User: What is the target, and where is the site?

Reply: It is a MarR family winged helix-turn-helix transcriptional regulator from Microbacterium sp. The site spans helices, loops and neighbouring strands. All structures and binding effects here are computed estimates that experiments would need to confirm.

User: Here is the target: MPQSRGAPEPLAGEVDLVIGGWRHELPDVDFSPLEVFSRLRRLAAALQTERARSFERAGLETGEFEILSSLCVAPHGTSTPSELSALTRTPSATMANRAERLEQRGYVKRRWNPDDTRSRIVRITPEGRQAAERGMRELVAAETRMLGALSAEQRAQLVELLRVLGAEPEARKAHETTRSR

And the starting minibinder: DAELEAEVEALIAGMTDEERYAMYRAAHKLYFKRVADGDTSLSPAEFRIVRAKYRVLARWLEENHPGLLQL

Computed backbone of the complex, before any changes:
């Protein structure tokens, strides 16, 4: 059974049900693209939920982990709210609130930039780095479990297929639209 | 300094994005060693160049690779 109708688990059958209905309405249309992207969309939503749970086990909200993770990979654990906003696609007001909360938790320190008094320098603390490392370990463990049905070869094939799909230079033309702040 | 930033813009125009990102990270490191850590190993002239590189490349990154660090 190739993309067999007889193989799906009860919850996995939702895509087949919806596409089956449309094949009845439009019998001449090839719906194979929707078989891929409908499943990818559902998987992405499930992934987002599991990631939030992973960060929660490390004592972090998703937005907190994103900031701490970005600082962990920054040279010297240092950045600015403007860079963090751009690098995480977080609005400026939201970033300011999150950085203040992280500082109250002892995970970052903020100070004025002596070279630009209109901006702040944000630096991760040792406690913040430890929290981000716990969050990353939880994330990797959870995503490893989600991949549990795939062999190592299948995981490598999936990575390569996703690289091919993502190769389109979306950033170039999509950039003409105004970026959110 | 506007002239230094213009020179940096011209310099990076012929680079790949990978090369620009590597230069961004190097400039970022040196810039914050000075302004966050007080490291004075760079002369004033050297620091002006680092600052120009950092500012130009940070702007380039924001404009061309928003969301780069999202997992």
């Amino acid at each position: 059974m190739p993309q067999s109708r007889g193989a799906p688990e009860p919850l996995a059958g939702e895509v087949d049900l919806v596409i089956g209905g449309w094949r009845h309405e439009l019998p001449d249309v090839d719906f194979s693209p929707l078989e891929v992207f409908s499943r990818l969309r559902r998987l992405a939503a499930a992934l987002q939920t599991e990631r939030a749970r992973s960060f929660e086990r490390a004592g972090l909200e998703t937005g907190e982990f994103e900031i701490l993770s970005s600082l962990c990979v920054a040279p010297h654990g240092t950045s600015t709210p403007s860079e963090l906003s751009a690098l995480t696609r977080t609005p400026s007001a939201t970033m300011a609130n999150r950085a203040e909360r992280l500082e109250q938790r002892g995970y970052v320190k903020r100070r004025w930039n002596p070279d630009d008094t209109r901006s702040r320098i944000v630096r991760i603390t040792p406690e913040g780095r430890q929290a981000a490392e716990r969050g990353m370990r939880e994330l990797v463990a959870a995503e490893t479990r989600m991949l549990g049905a795939l062999s190592a070869e299948q995981r490598a094939q999936l990575v390569e297929l996703l690289r091919v799909l993502g190769a389109e230079p979306e950033a170039r033309k999509a950039h003409e639209t105004t970026r959110s702040r | 300094d506007a002239e230094l930033e213009a020179e940096v813009e011209a310099l990076i125009a012929g680079m790949t994005d990978e090369e620009r990102y590597a230069m961004y990270r190097a400039a970022h490191k040196l810039y914050f060693k000075r302004v966050a850590d007080g490291d004075t190993s760079l002369s004033p002239a050297e620091f002006r160049i680092v600052r120009a590189k950092y500012r130009v490349l940070a702007r380039w990154l924001e404009e061309n690779h928003p969301g780069l660090l999202q997992l």

In the first round, binder E62, which rests against target A86, changes to valine. Is E62→V predicted to favour binding or disfavour it?

Reply: It favours it. V62 touches both A86 and L87, a nonpolar patch that probably suits valine better than a charged side chain. This becomes the template, the best design so far, on which changes are made.

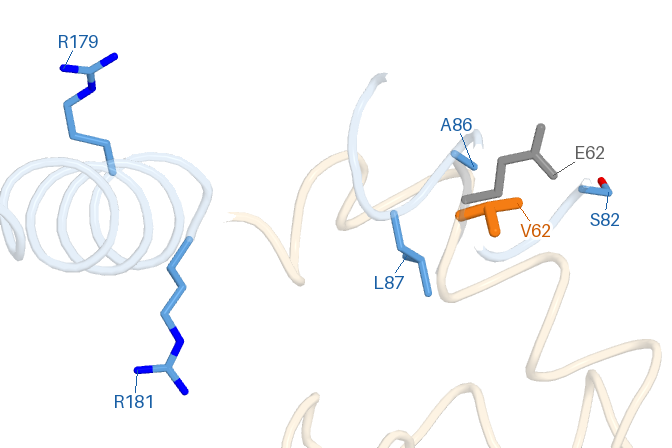
E62→V near target A86 and L87, with the old side chain gray, the new one orange and target residues blue. Only one of the repeated predictions is pictured each time, with dashes for its possible hydrogen bonds; the description keeps to bonds found in a majority of the models.

User: Binder F32 touches target T78, T80 and I121, while L69 touches S70 and L87. Do F32→M and L69→G make a better predicted binder?

Reply: No, it's on par, so the template stays. M32 trades T80 for S79, and G69 keeps only its backbone hydrogen bond to L87. The leucine side chain seems dispensable here.

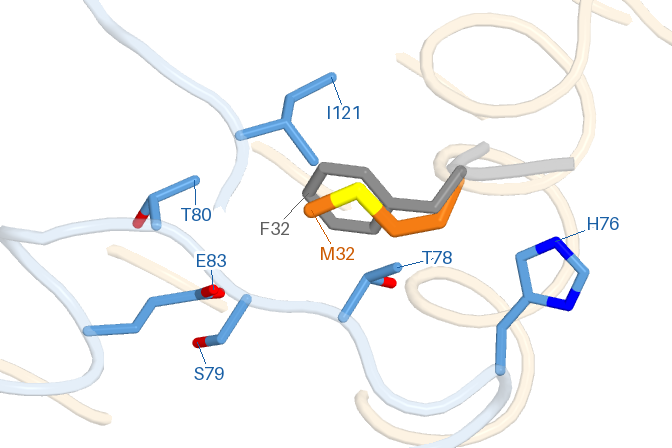
F32→M with target T78, S79, T80 and I121.

User: Binder A36 touches target I121, and the backbones of A36 and G67 hydrogen-bond to R111 and A86 respectively. What happens to predicted affinity with A36→V and G67→M?

Reply: It falls. V36 reaches I121 and R123, and M67 grazes L87 and R89, but both hydrogen bonds vanish, as do two from neighbouring binder residues. Added bulk may displace the backbone.

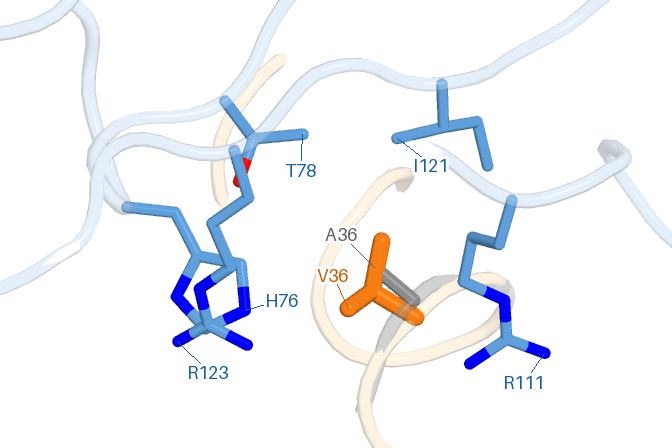
A36→V with target R111, I121 and R123.

User: Does F32→M alone, at that contact with target T78, T80 and I121, favour modelled binding?

Reply: It seems neutral. M32 shifts to H76, T78 and S79, so a flexible hydrophobic chain can apparently replace the ring. The template keeps F32.

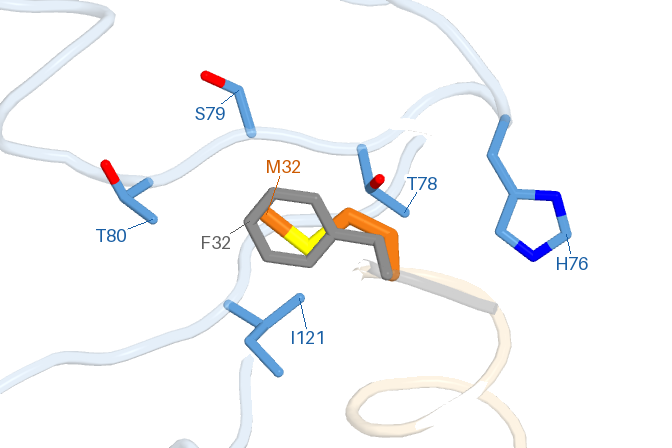
F32→M with target H76, T78, S79, T80 and I121.

User: Binder F47 lies against target D115. Is the F47→L version expected to bind better?

Reply: No, it's poorer. L47 makes no lasting target contact, perhaps because leucine lacks the ring's reach.

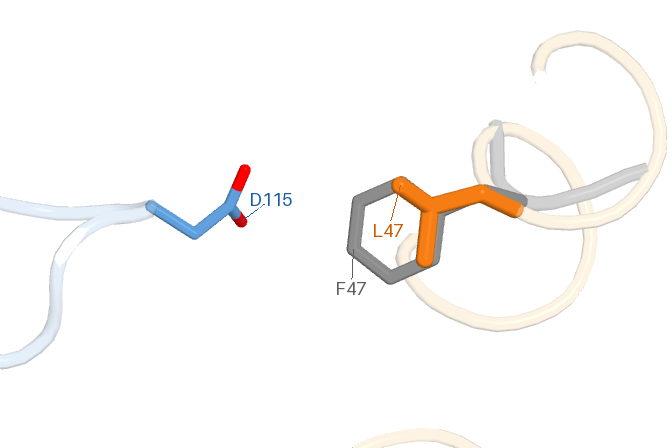
F47→L with target D115.

User: Binder K29 touches target P75 and H76, and L69 touches S70 and L87. How does computed affinity respond to K29→S with L69→G?

Reply: It rises, and both changes enter the template. S29 keeps P75 and hydrogen-bonds to H76 through side chain and backbone, while G69 retains its backbone bond to L87. Serine's short polar reach may explain the gain, though it isn't tried alone.

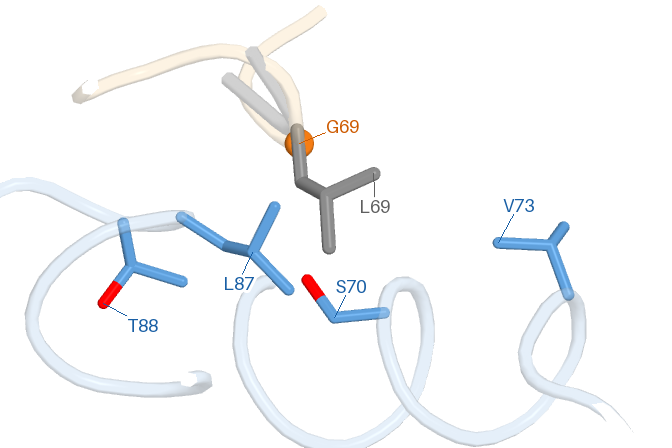
L69→G with target S70, V73 and L87.

User: Binder D37 and R51 form salt bridges with target R123 and D115 respectively. Are D37→Y and R51→Y predicted to help or hinder binding?

Reply: They hinder it. Y37 hydrogen-bonds to H76 and R123, and Y51 touches D115, but both charge pairs disappear and binder Y31 loses D115. Neutral rings are probably poor substitutes beside these charges.

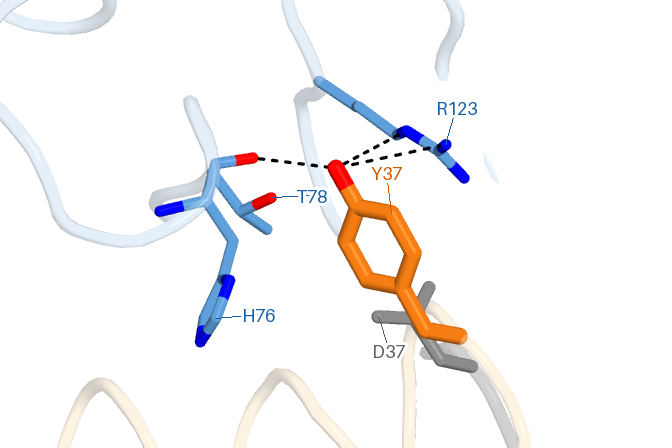
D37→Y with target H76, T78 and R123.

User: The backbone of binder L71 hydrogen-bonds to the target's own R51. Does L71→F give a better predicted binder?

Reply: No, they're level, and L71 stays. F71 keeps that bond and nestles against F65, M136 and L139. The contacts don't explain why this brings no gain.

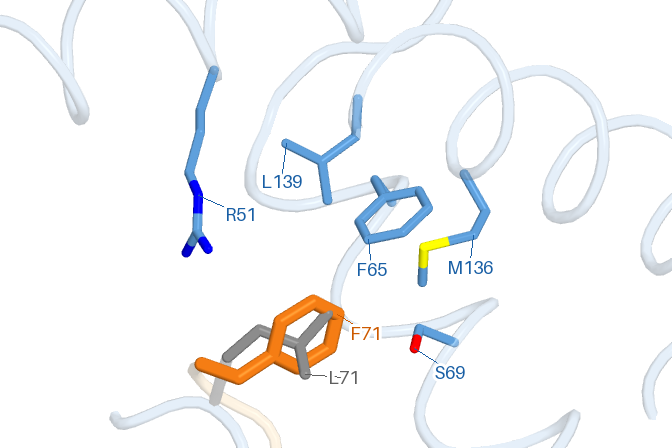
L71→F with target R51, F65, M136 and L139.

User: Binder S29 hydrogen-bonds to target H76, and R55 forms a salt bridge with D115. Where does modelled affinity go with S29→E and R55→Y?

Reply: Down. E29 touches P75 and H76 without the hydrogen bonds, and Y55 offers D115 only an uncharged hydrogen bond. Either loss could matter.

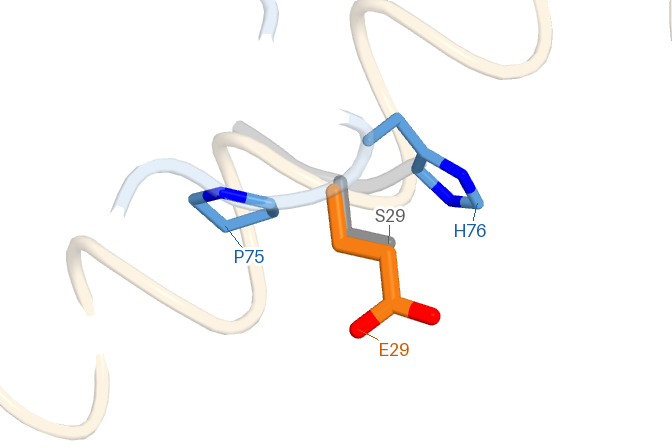
S29→E with target P75 and H76.

User: Binder F32 sits against target T78, T80 and I121, and K33 against H76. Do F32→K and K33→N favour predicted binding?

Reply: They strongly disfavour it. N33 still touches H76, and K32 keeps T78 and I121 while adding a salt bridge to E83. Since methionine is tolerated at 32, a charge in this partly nonpolar patch is a plausible culprit.

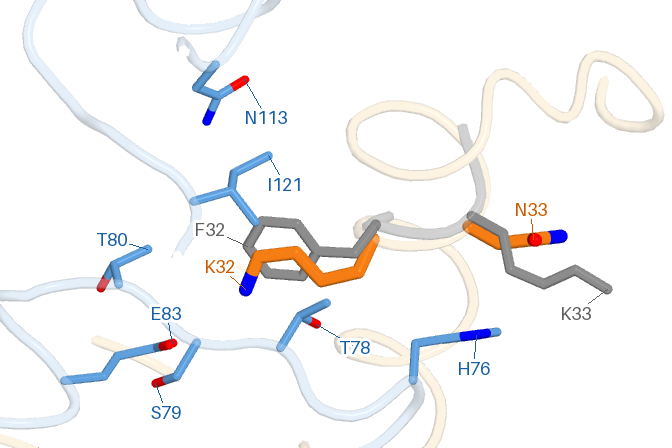
F32→K and K33→N with target H76, T78, E83 and I121.

User: Binder H28 touches target P75 and hydrogen-bonds to T78, R55 pairs with D115, and G69 bonds to L87's backbone. Is the H28→K, R55→K, G69→D version expected to bind better?

Reply: Yes, and all three carry forward. K28 forms a salt bridge with E83 and a hydrogen bond with S79, while D69 adds a hydrogen bond to S70. These polar matches may outweigh K55 letting go of D115, though no single change can take credit.

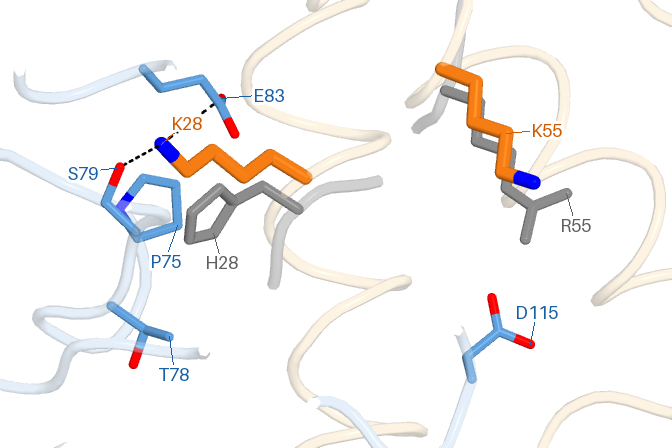
H28→K and R55→K with target S79, E83 and D115.

User: Binder R51 pairs with target D115, and L71 touches target F65 and hydrogen-bonds to target R51. What do R51→V and L71→Y do to predicted affinity?

Reply: It drops sharply. V51 has no stable contact, and binder Y31 again loses D115. Y71 lies against target R51, F55, F65 and E66 without the backbone bond. Losing the grip on D115 probably contributes.

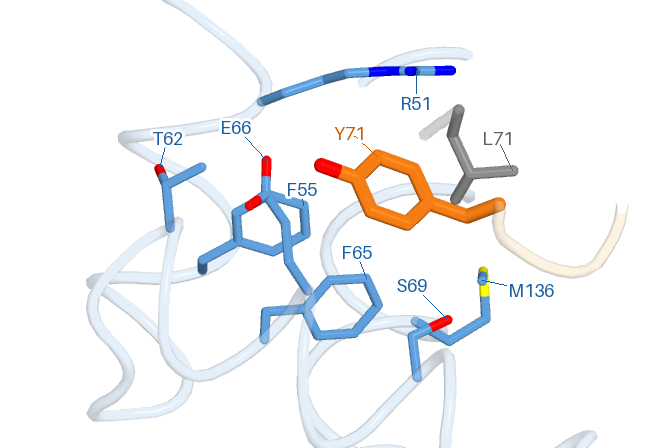
L71→Y with target R51, F55, F65 and E66.

User: Binder E18 has no steady partner, while K28 and Y54 both engage target E83. Do E18→N, K28→N and Y54→L help or hinder computed binding?

Reply: They hinder it greatly. No reliable bound arrangement emerges, so new contacts can't be read. Removing two partners of E83 at once is a possible cause.

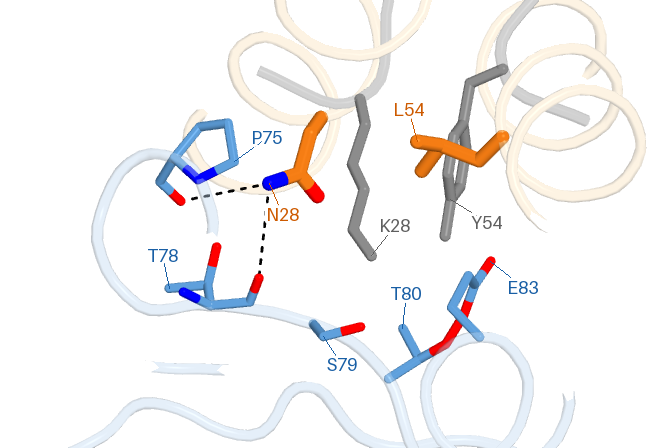
K28→N and Y54→L with target S79 and E83.

User: Binder E18 is still unpartnered, and D69 hydrogen-bonds to target S70. Do E18→R and D69→L make a better predicted binder?

Reply: No, a much poorer one. R18 finds no partner, L69 touches S70 and L87 without the S70 bond, and binder S29 loosens from P75 and H76. Earlier templates carry L69, so the contacts don't fully explain a drop this large.

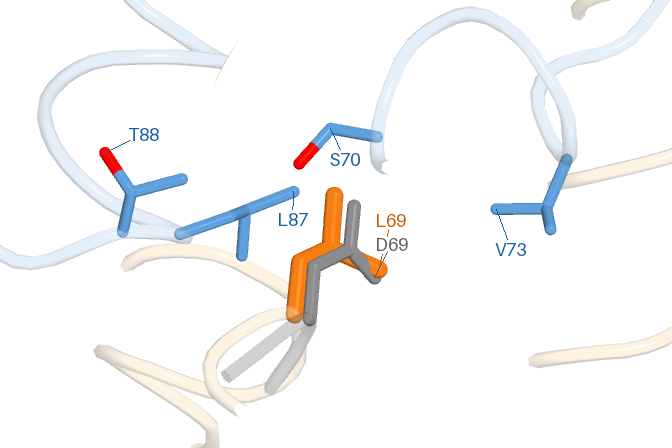
D69→L with target S70 and L87.

User: Binder S29, G67 and D69 hydrogen-bond to target H76, A86 and S70 respectively. What happens to expected affinity with S29→L, G67→Y and D69→Q?

Reply: It falls. L29 touches P75 and H76, Y67 hydrogen-bonds to R89, and Q69 touches only L87. The three original bonds are gone, suggesting that smaller residues fit better.

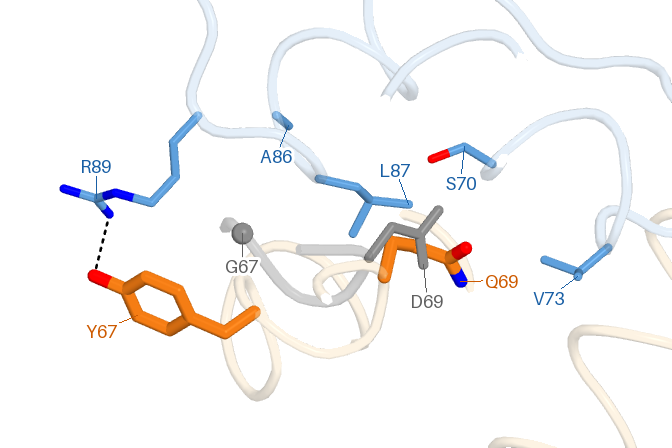
D69→Q and G67→Y with target S70, A86, L87 and R89.

User: Does E18→L alone, at that unpartnered binder position, favour or disfavour modelled binding?

Reply: Neither, it seems. L18 merely brushes target E170, so the position probably contributes little. E18 stays.

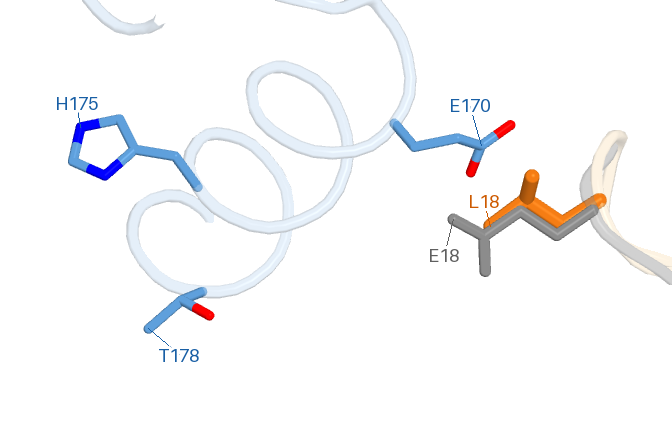
E18→L with target E170.

User: Binder V35 touches target D115, and Q70 hydrogen-bonds to T88 and R89. Is the V35→Y, Q70→D version predicted to bind better?

Reply: No, it's poorer. Y35 spreads over P114, D115 and I121 and bonds to R111, while binder A36 loses R111 and I121. D70 gains a salt bridge with R89 but abandons T88. Crowding or shorter reach could be responsible.

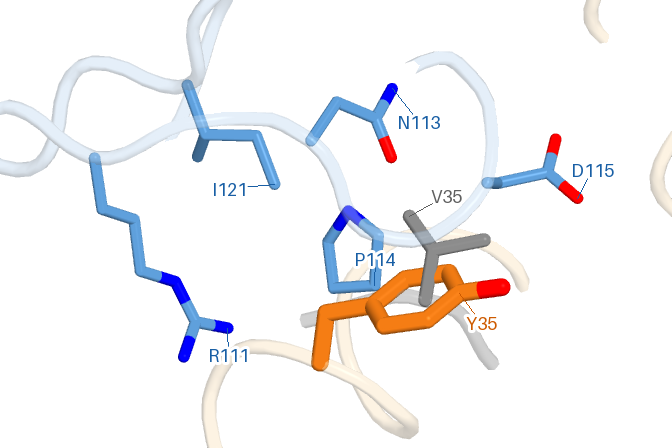
V35→Y with target R111, P114, D115 and I121.

User: Binder K33 only grazes target H76. What does K33→Q do to computed affinity?

Reply: It holds steady, so K33 stays. Q33 rests against H76, and the charge here seems unimportant.

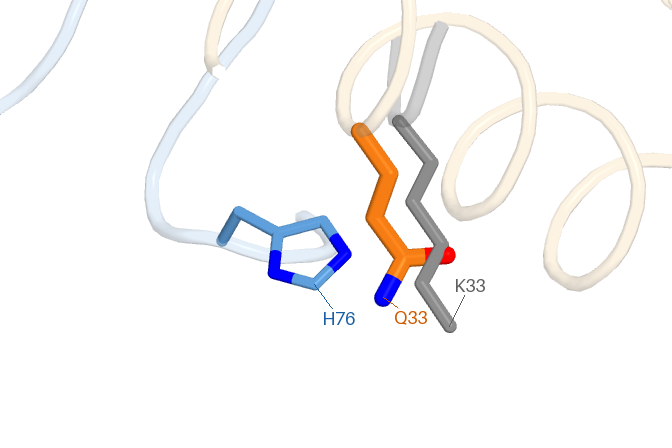
K33→Q with target H76.

User: Which design is best overall?

Reply: The template from round eleven, predicted to bind far better than the start. It carries H28→K, K29→S, R55→K, E62→V and L69→D, the last by way of glycine.

Its sequence is: DAELEAEVEALIAGMTDEERYAMYRAAKSLYFKRVADGDTSLSPAEFRIVRAKYKVLARWLVENHPGLDQL

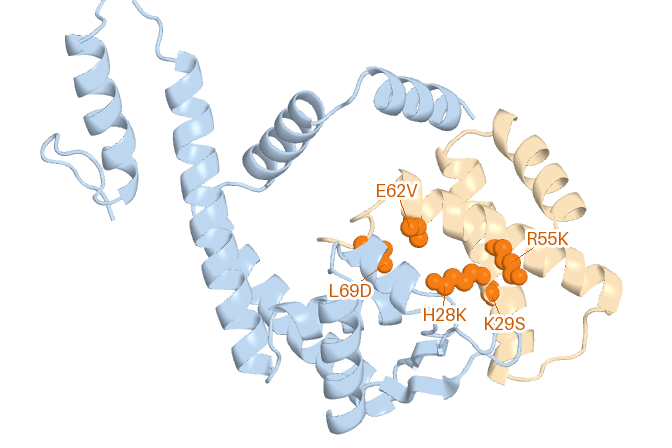
The final complex, with the target pale blue, the binder pale orange and side chains differing from the start as orange spheres.

User: What does this target want from a binder?

Reply: The predictions favour polar partners for its charges: binder K28, Y24 and Y54 around target E83, binder R51 and Y31 at D115, and binder D37 at R123. They also favour short hydrogen-bonding side chains, with binder S29 at target H76 and D69 at S70.

Hydrophobic contacts complete the fit. Binder 32 suits phenylalanine or methionine near target T78, 47 prefers phenylalanine to leucine, 62 suits valine by A86, and 71 accepts leucine or phenylalanine at F65. The binder's tail also makes backbone hydrogen bonds along target A86 to R89.

The predictions argue against bulk at binder 35, 36 and 67, lysine at 32, and removing the partners of E83 or D115, apart from binder R55. Most of these lessons come from combined changes, so the blame on any one position remains an inference.